Nanobody substitutions at a site on a HicB family protein

An aspartate on a strand of the target, a bacterial HicB family protein, marks this site. Together with a glutamate from a nearby helix it forms an acidic patch, and the site extends from there across neighboring strands to a helix bearing nonpolar and aromatic side chains.

Target sequence: MANDQNHFEFTGLIFKDGNSFVSLCLEVDVASQGRTVREAKKMLAEAVSLYLETCFENGIPHLRPVPREEDPRVGQPESLVEHFPLKVDFKVHAFA

Starting nanobody (VHH): QLQLQESGPGLVKPSETLSLTCTVSGGSIIFRRSFWGWIRQPPGKGLEWIGHIFNIGNTNYEPSLENRVTISVDTSKNQFSLKLSSVTAADTAVYYCARLLGTNFISHRGQGTLVTVSS

Predicted complex (target, then binder):
């Protein structure tokens, strides 16, 4: 009955990379990839969820924004496909 | 500041295995959950993507190299590595380790290390 999920909303970006798509979460500087936009979003959410789980389990602050110098919107603006709200859920402290 | 540094032998004999290590400082490979990979520049040519690891344990390799390349991570040392087997003179290049976004965008790169394949 107890809800042990945490709910986060971040900023996601999708970039075209050849025949695939790269995804990036701006607030935690985590990236992923997919063959479609939908897959790239899904894989990003999973990667961010694992990152957050690691941070909370180890007491590490999770916010680690992409610096302006490393922002691909500056370096590859023509490759940007989409800017989207990234919603992430994860479970904390699964029974060991 | 995230920094990457290549290490390994600069001279490799034909048919042997090229082995390089990238040491990452100023950030954790585990917590960045992004693309960590290898690129190279043969003499007089442009950069060639060799491969990368993303989402811990997921690898992609350049198809022409796939049968000869292995990229792995040592999380305890915050390092990742390249092994390229059965080398020939065509594998002579400056090798760079990098943090990538996919295959085309290099967010951080080491200084590069020349590896010469020669008898």
């Amino acid at each position: 009955m107890a809800n042990d999920q945490n709910h986060f909303e971040f900023t996601g970006l999708i970039f075209k990379d050849g025949n695939s798509f790269v995804s990036l979460c701006l607030e935690v500087d985590v990236a992923s990839q997919g063959r479609t936009v939908r897959e790239a979003k899904k894989m990003l959410a999973e990667a961010v969820s694992l990152y957050l789980e690691t941070c909370f389990e180890n007491g590490i602050p999770h916010l680690r924004p992409v610096p302006r110098e490393e922002d691909p919107r500056v370096g590859q603006p023509e490759s940007l496909v989409e800017h989207f709200p990234l919603k992430v859920d994860f479970k904390v402290h699964a029974f060991a | 500041q995230l920094q990457l540094q290549e290490s390994g032998p600069g001279l490799v004999k034909p048919s042997e295995t090229l082995s390089l290590t990238c040491t990452v400082s100023g950030g954790s490979i585990i917590f960045r959950r992004s693309f960590w990979g290898w690129i190279r520049q043969p003499p007089g040519k442009g950069l060639e993507w060799i491969g990368h690891i993303f989402n811990i344990g997921n690898t992609n390799y350049e198809p022409s190299l796939e049968n000869r390349v292995t990229i792995s991570v040592d999380t305890s040392k915050n390092q990742f590595s390249l092994k390229l087997s059965s080398v020939t003179a065509a594998d002579t290049a400056v090798y760079y380790c990098a943090r990538l976004l996919g295959t085309n965008f290099i967010s951080h790169r080491g200084q590069g290390t020349l590896v010469t394949v020669s008898s």

All structures and binding outcomes here are predictions drawn from a modeled interface, and none is measured. Residues are numbered sequentially along each chain, without an antibody numbering scheme.

In the starting design, binder R32 in CDR1 and R99 in CDR3 meet that aspartate, target D29, and R99 also reaches the glutamate, E70. Other CDR1 residues lie against the helix carrying target Y51 and along the strand from V30 to Q33, where CDR2 also touches. CDR3 extends to target D17 and P72. Each trial is made from, and compared with, the best design so far.

1. All told, the F31S variant is predicted to bind the target more weakly. Binder F31 in CDR1 rests against target Y51, T54 and I60, a largely nonpolar surface formed by a helix and a loop. The serine variant cannot be placed reliably, but a small polar side chain probably leaves that surface uncovered. The starting design is kept.

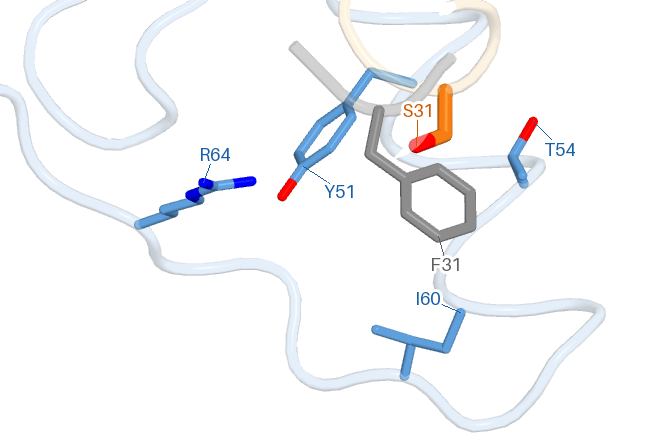
F31S is shown with the old side chain in gray, the new one in orange, and target Y51, T54, I60 and R64 in blue. The close-ups each come from a single predicted structure, whose polar contacts are dashed; the description keeps to bonds found in a majority of the models.

2. Should F31D/R99H be made, recognition of the target is expected to deteriorate. Aspartate puts a charge where the F31 ring meets target Y51, T54 and I60. Histidine is shorter than R99 and mostly neutral, so it is poorly suited to the salt bridges with target D29 and E70. The variant's pose is uncertain and either substitution could be responsible. Neither is kept.

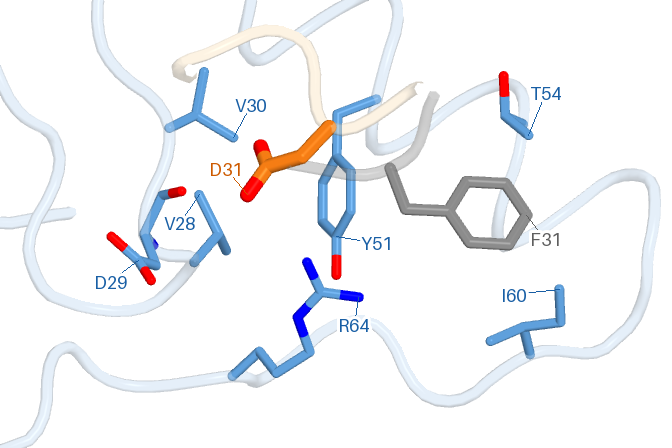
F31D is shown near target D29, Y51, T54 and I60, with the variant laid onto the earlier design's pose.

3. For binding to the target, G102P/N104D is predicted to be strongly detrimental. In CDR3, G102 grazes target D17 and V22, and N104 hydrogen-bonds to D17. No dependable structure emerges for the variant. Proline may force the loop out of a shape that glycine allows, and the new aspartate may repel D17, but these effects cannot be separated. Both substitutions are dropped.

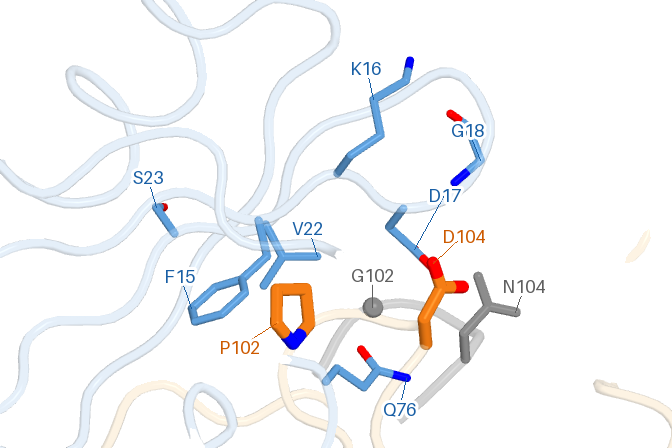
G102P/N104D is shown near target D17, V22 and Q76, with the variant laid onto the earlier design's pose.

4. Binding-wise, the R32K/F105L variant is modeled as impaired. Binder R32 forms a salt bridge with target D29 while lying against the like-charged R64, and F105 in CDR3 covers target P72, G75 and Q76. Lysine keeps the charge with less reach, and leucine stays nonpolar without the broad ring. Either may fit less well, though the new contacts are unresolved. The starting design remains the best so far.

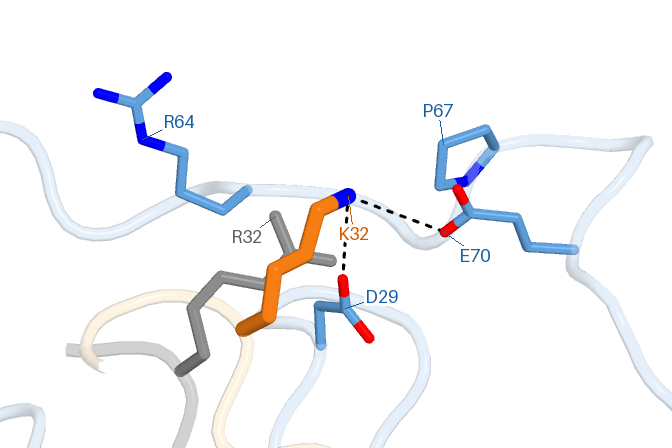
R32K is shown with target D29, R64, P67 and E70.

5. Introduced into this binder, F35T/H108Y is a large setback for predicted binding. F35 in CDR1 lies across target strand residues A31, S32 and Q33, while H108 in CDR3 touches and hydrogen-bonds to target E70. Threonine may be too small to cover the strand, and tyrosine may be awkward beside E70. With no trustworthy pose for the pair, the blame stays unassigned, and neither is carried forward.

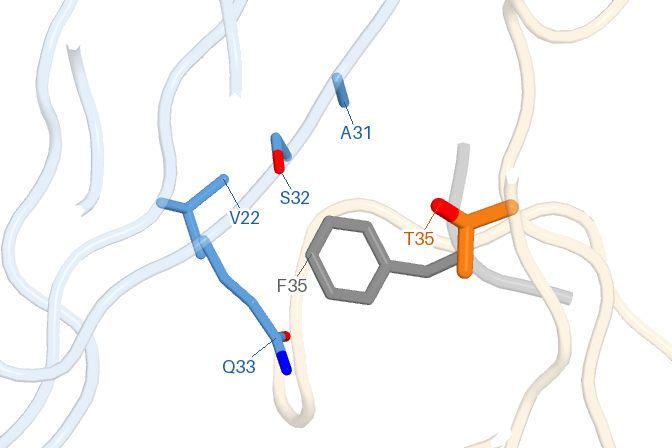
F35T is shown with target V22, A31, S32 and Q33.

6. All told, the H108F variant is predicted to bind the target about as well as before. Phenylalanine gives up the histidine's hydrogen bond to target E70 and only brushes that residue, so the bond appears to contribute little. This tolerance casts some suspicion on F35T in trial 5, although phenylalanine lacks the hydroxyl of the tyrosine used there. H108 stays.

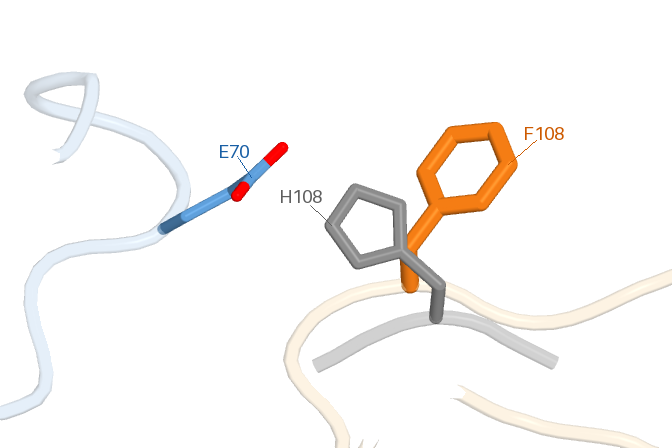
H108F is shown with target E70.

7. Should T103N be made, modeled recognition of the target deteriorates. T103 in CDR3 hydrogen-bonds to target D17 through both its backbone and its side chain. The variant's placement is unclear, but the longer asparagine probably cannot reproduce the close spacing of hydroxyl and backbone that suits the carboxylate. T103 is retained.

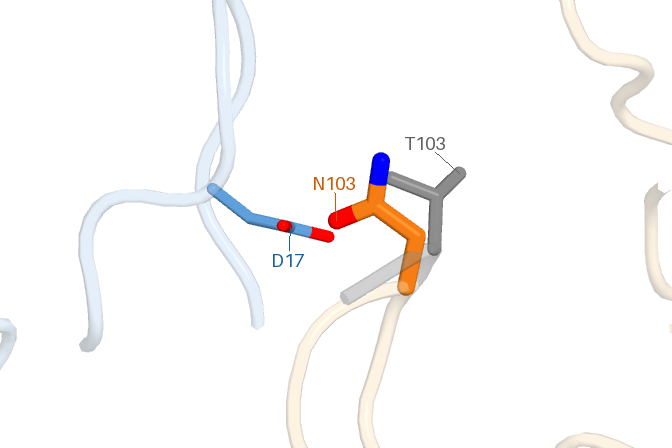
T103N is shown with target D17.

8. For binding to the target, R32I is computed to be detrimental. Isoleucine cannot form the arginine's salt bridge with target D29, although it also removes a positive charge from beside target R64. The model settles on no reliable arrangement. In this design the lost bridge may outweigh the relief, or a beta-branched side chain may sit badly in CDR1. The substitution is not kept.

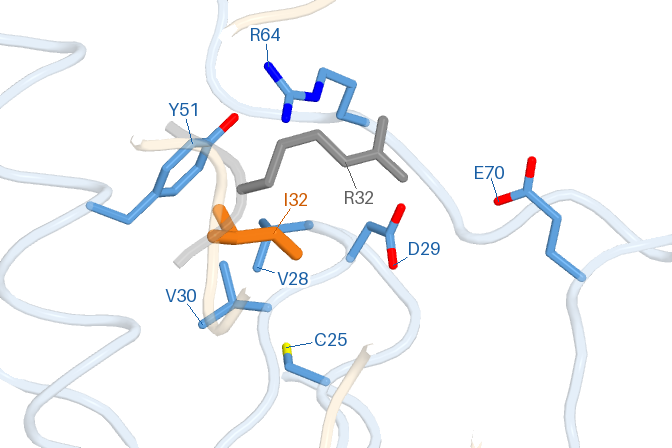
R32I is shown near target D29, Y51, R64 and E70, with the variant laid onto the earlier design's pose.

9. Binding-wise, the R99L/G102D variant is predicted to be severely impaired. Leucine cannot replace the salt bridges from R99 to target D29 and E70, and aspartate adds a negative charge where G102 skims target D17 and V22. Both make CDR3 less positive against an acidic surface, a plausible cause that the uncertain structure cannot confirm. The starting design stands.

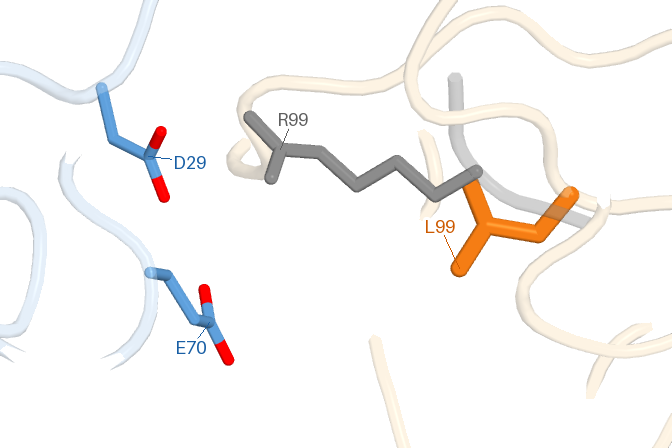
R99L is shown with target D29 and E70.

10. Introduced into this binder, R32Y/R99Y is an expected setback for binding. Both arginines pair with target D29, and R99 also pairs with E70. Tyrosine can donate a hydrogen bond but carries no positive charge, so the acidic patch probably goes uncompensated. Where the rings would sit is unknown, and the pair is dropped.

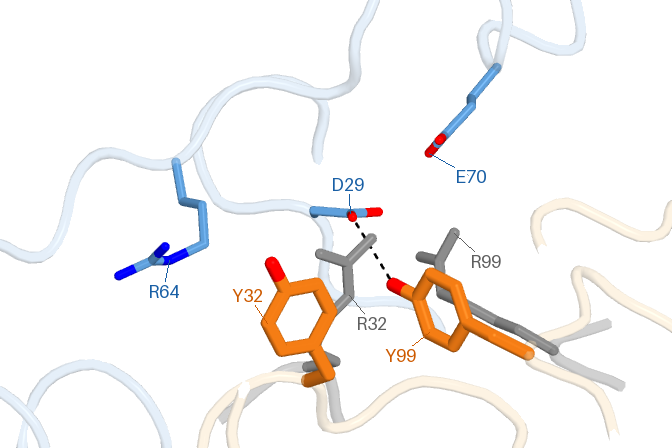
R32Y/R99Y is shown with target D29, R64 and E70.

11. All told, the S107R variant is predicted to bind the target far more strongly. S107 in CDR3 has no lasting contact with the target, whereas arginine forms salt bridges with target D29 and E70. Its length and charge are the likely source of the gain. The surrounding interface also shifts: binder F54 now rests on target A31, L101 on V22 and T103 on D17. Meanwhile binder F35 loses its packing with A31, H108 its packing with E70, and N104 its hydrogen bond to D17. This variant becomes the best design so far.

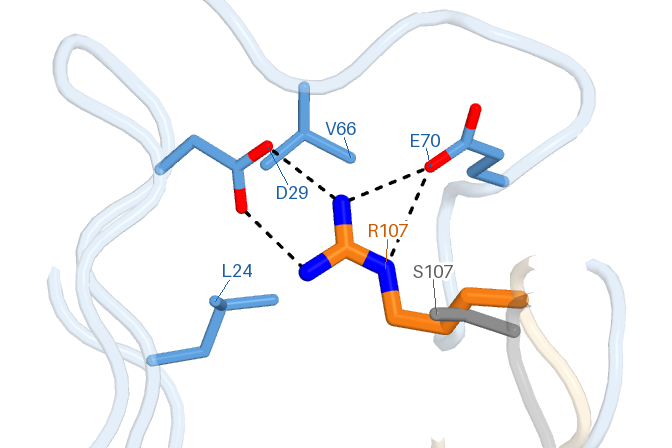
S107R is shown with target L24, D29, V66 and E70.

12. Should R33Y be made, recognition of the target is expected to improve. R33 in CDR1 lies against target V30 and makes a backbone-to-backbone hydrogen bond with A31, but its charge has no salt-bridge partner on the target. Tyrosine keeps those contacts and also reaches target A47 and Y51. An aromatic ring seems better suited to this nonpolar space between strand and helix. R33Y is carried forward with S107R.

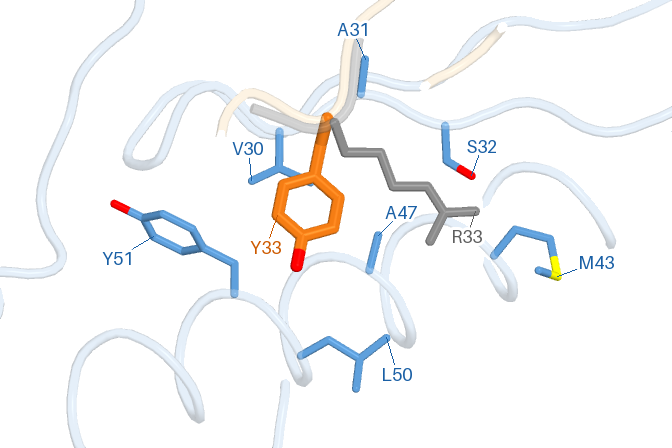
R33Y is shown with target V30, A31, A47, L50 and Y51.

13. For binding to the target, R32L/F54L is predicted to be beneficial. In the best design so far, which carries R107, binder R32 no longer bridges to target D29 but still sits near the positive R64. Leucine touches both only lightly and may relieve the repulsion, in a different setting from that of R32I in trial 8. In CDR2, L54 keeps the phenylalanine's contact with target S32 and Q33 but not A31, and binder N60 gains a hydrogen bond to Q33. Neither substitution can be credited alone, and both are carried forward.

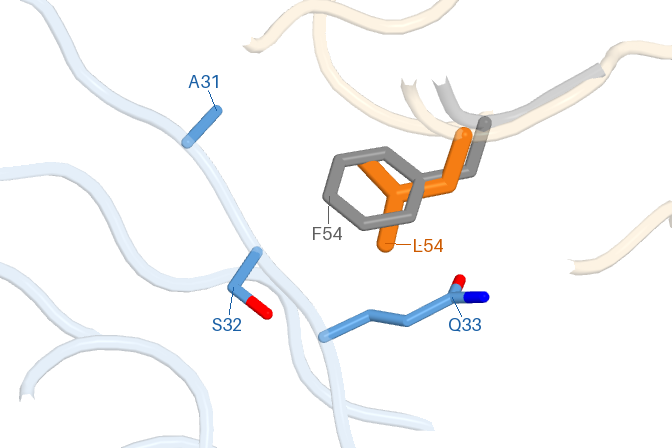
F54L is shown with target A31, S32 and Q33.

14. Binding-wise, the H52S/F105Y variant is essentially unchanged in the model. Serine loses the faint contact of H52 in CDR2 with target Q33. Y105 covers target E70, P72, G75 and Q76 as the phenylalanine does, and adds hydrogen bonds to the backbone of E70 and D71. These may merely replace bonds to water, or the two substitutions may offset each other. Neither is adopted.

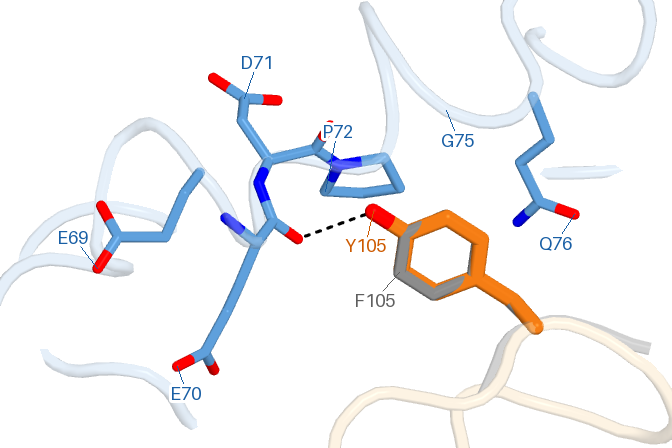
F105Y is shown with target E70, D71, P72, G75 and Q76.

15. Introduced into this binder, R107H is a setback for predicted binding. The salt bridges to target D29 and E70 give way to packing against E70 and a hydrogen bond to its backbone, while binder N104 regains its bond to target D17. These contacts apparently do not make up for a long, positive side chain at the acidic patch. R107 stays.

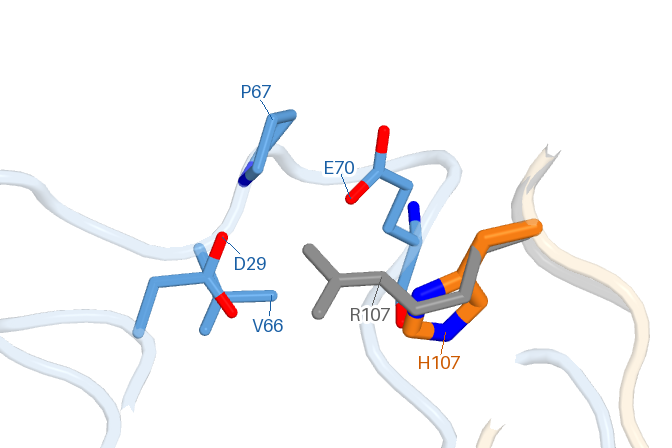
R107H is shown with target D29, V66, P67 and E70.

16. All told, the N60G variant is computed to bind the target much as before. Glycine loses the hydrogen bond from N60 in CDR2 to target Q33 and makes no stable contact in its place. That bond therefore seems dispensable and is unlikely to explain the gain in trial 13. N60 is retained.

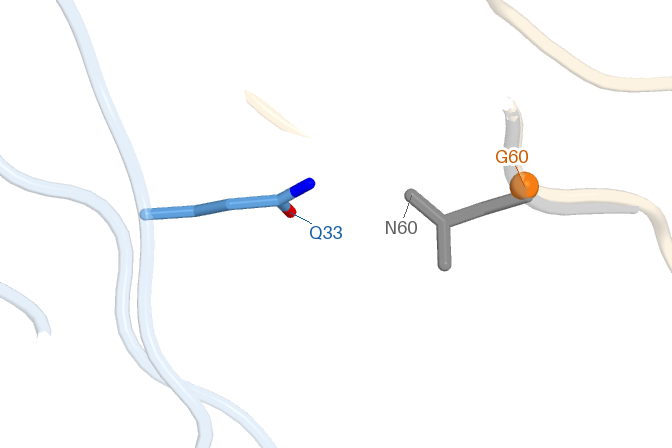
N60G is shown with target Q33.

17. Should T103S be made, recognition of the target is predicted to continue largely unaltered. Serine preserves the backbone and side-chain hydrogen bonds to target D17 but loses the threonine's packing there, and binder N104 picks up a bond to D17. Taken with T103N, this suggests that a short side chain with a hydroxyl matters more than the methyl group. T103 is kept.

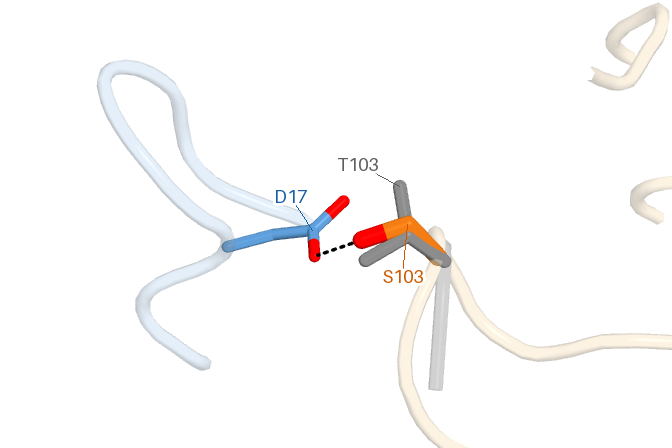
T103S is shown with target D17.

The best design overall is that of trial 13, which carries R32L/R33Y/F54L/S107R. It is predicted to bind far better than the starting design, and its interface is modeled with confidence.

Final sequence: QLQLQESGPGLVKPSETLSLTCTVSGGSIIFLYSFWGWIRQPPGKGLEWIGHILNIGNTNYEPSLENRVTISVDTSKNQFSLKLSSVTAADTAVYYCARLLGTNFIRHRGQGTLVTVSS

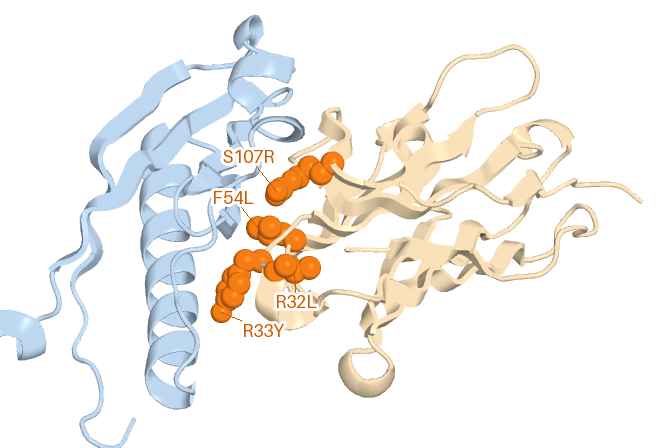
The whole final complex is shown with the target in pale blue, the binder in pale orange, and the side chains of R32L/R33Y/F54L/S107R as orange spheres.

The predictions favor, above all, long positive side chains at the target's acidic patch: binder R107 pairs with D29 and E70, and R99 joins it at D29. They also favor aromatic rings at binder positions 31 and 33 against the helix carrying target Y51, with the backbone of position 33 bonded to target A31. Target D17 is well served by threonine or serine at binder position 103. Binder F35, L54 and L101 cover the target's strands, and a ring at position 105 covers target P72, although no trial isolates these positions. With R107 present, leucine at position 32 is favored as part of R32L/F54L. The hydrogen bonds from binder N60 and H108 appear optional.

The predictions disfavor serine at binder position 31, asparagine at 103, histidine at 107, and isoleucine at 32 while the arginine there still bridges to target D29. On the weaker evidence of paired substitutions, they also argue against replacing R99, shrinking F35, putting proline at 102, or adding acidic residues at 31, 102 or 104.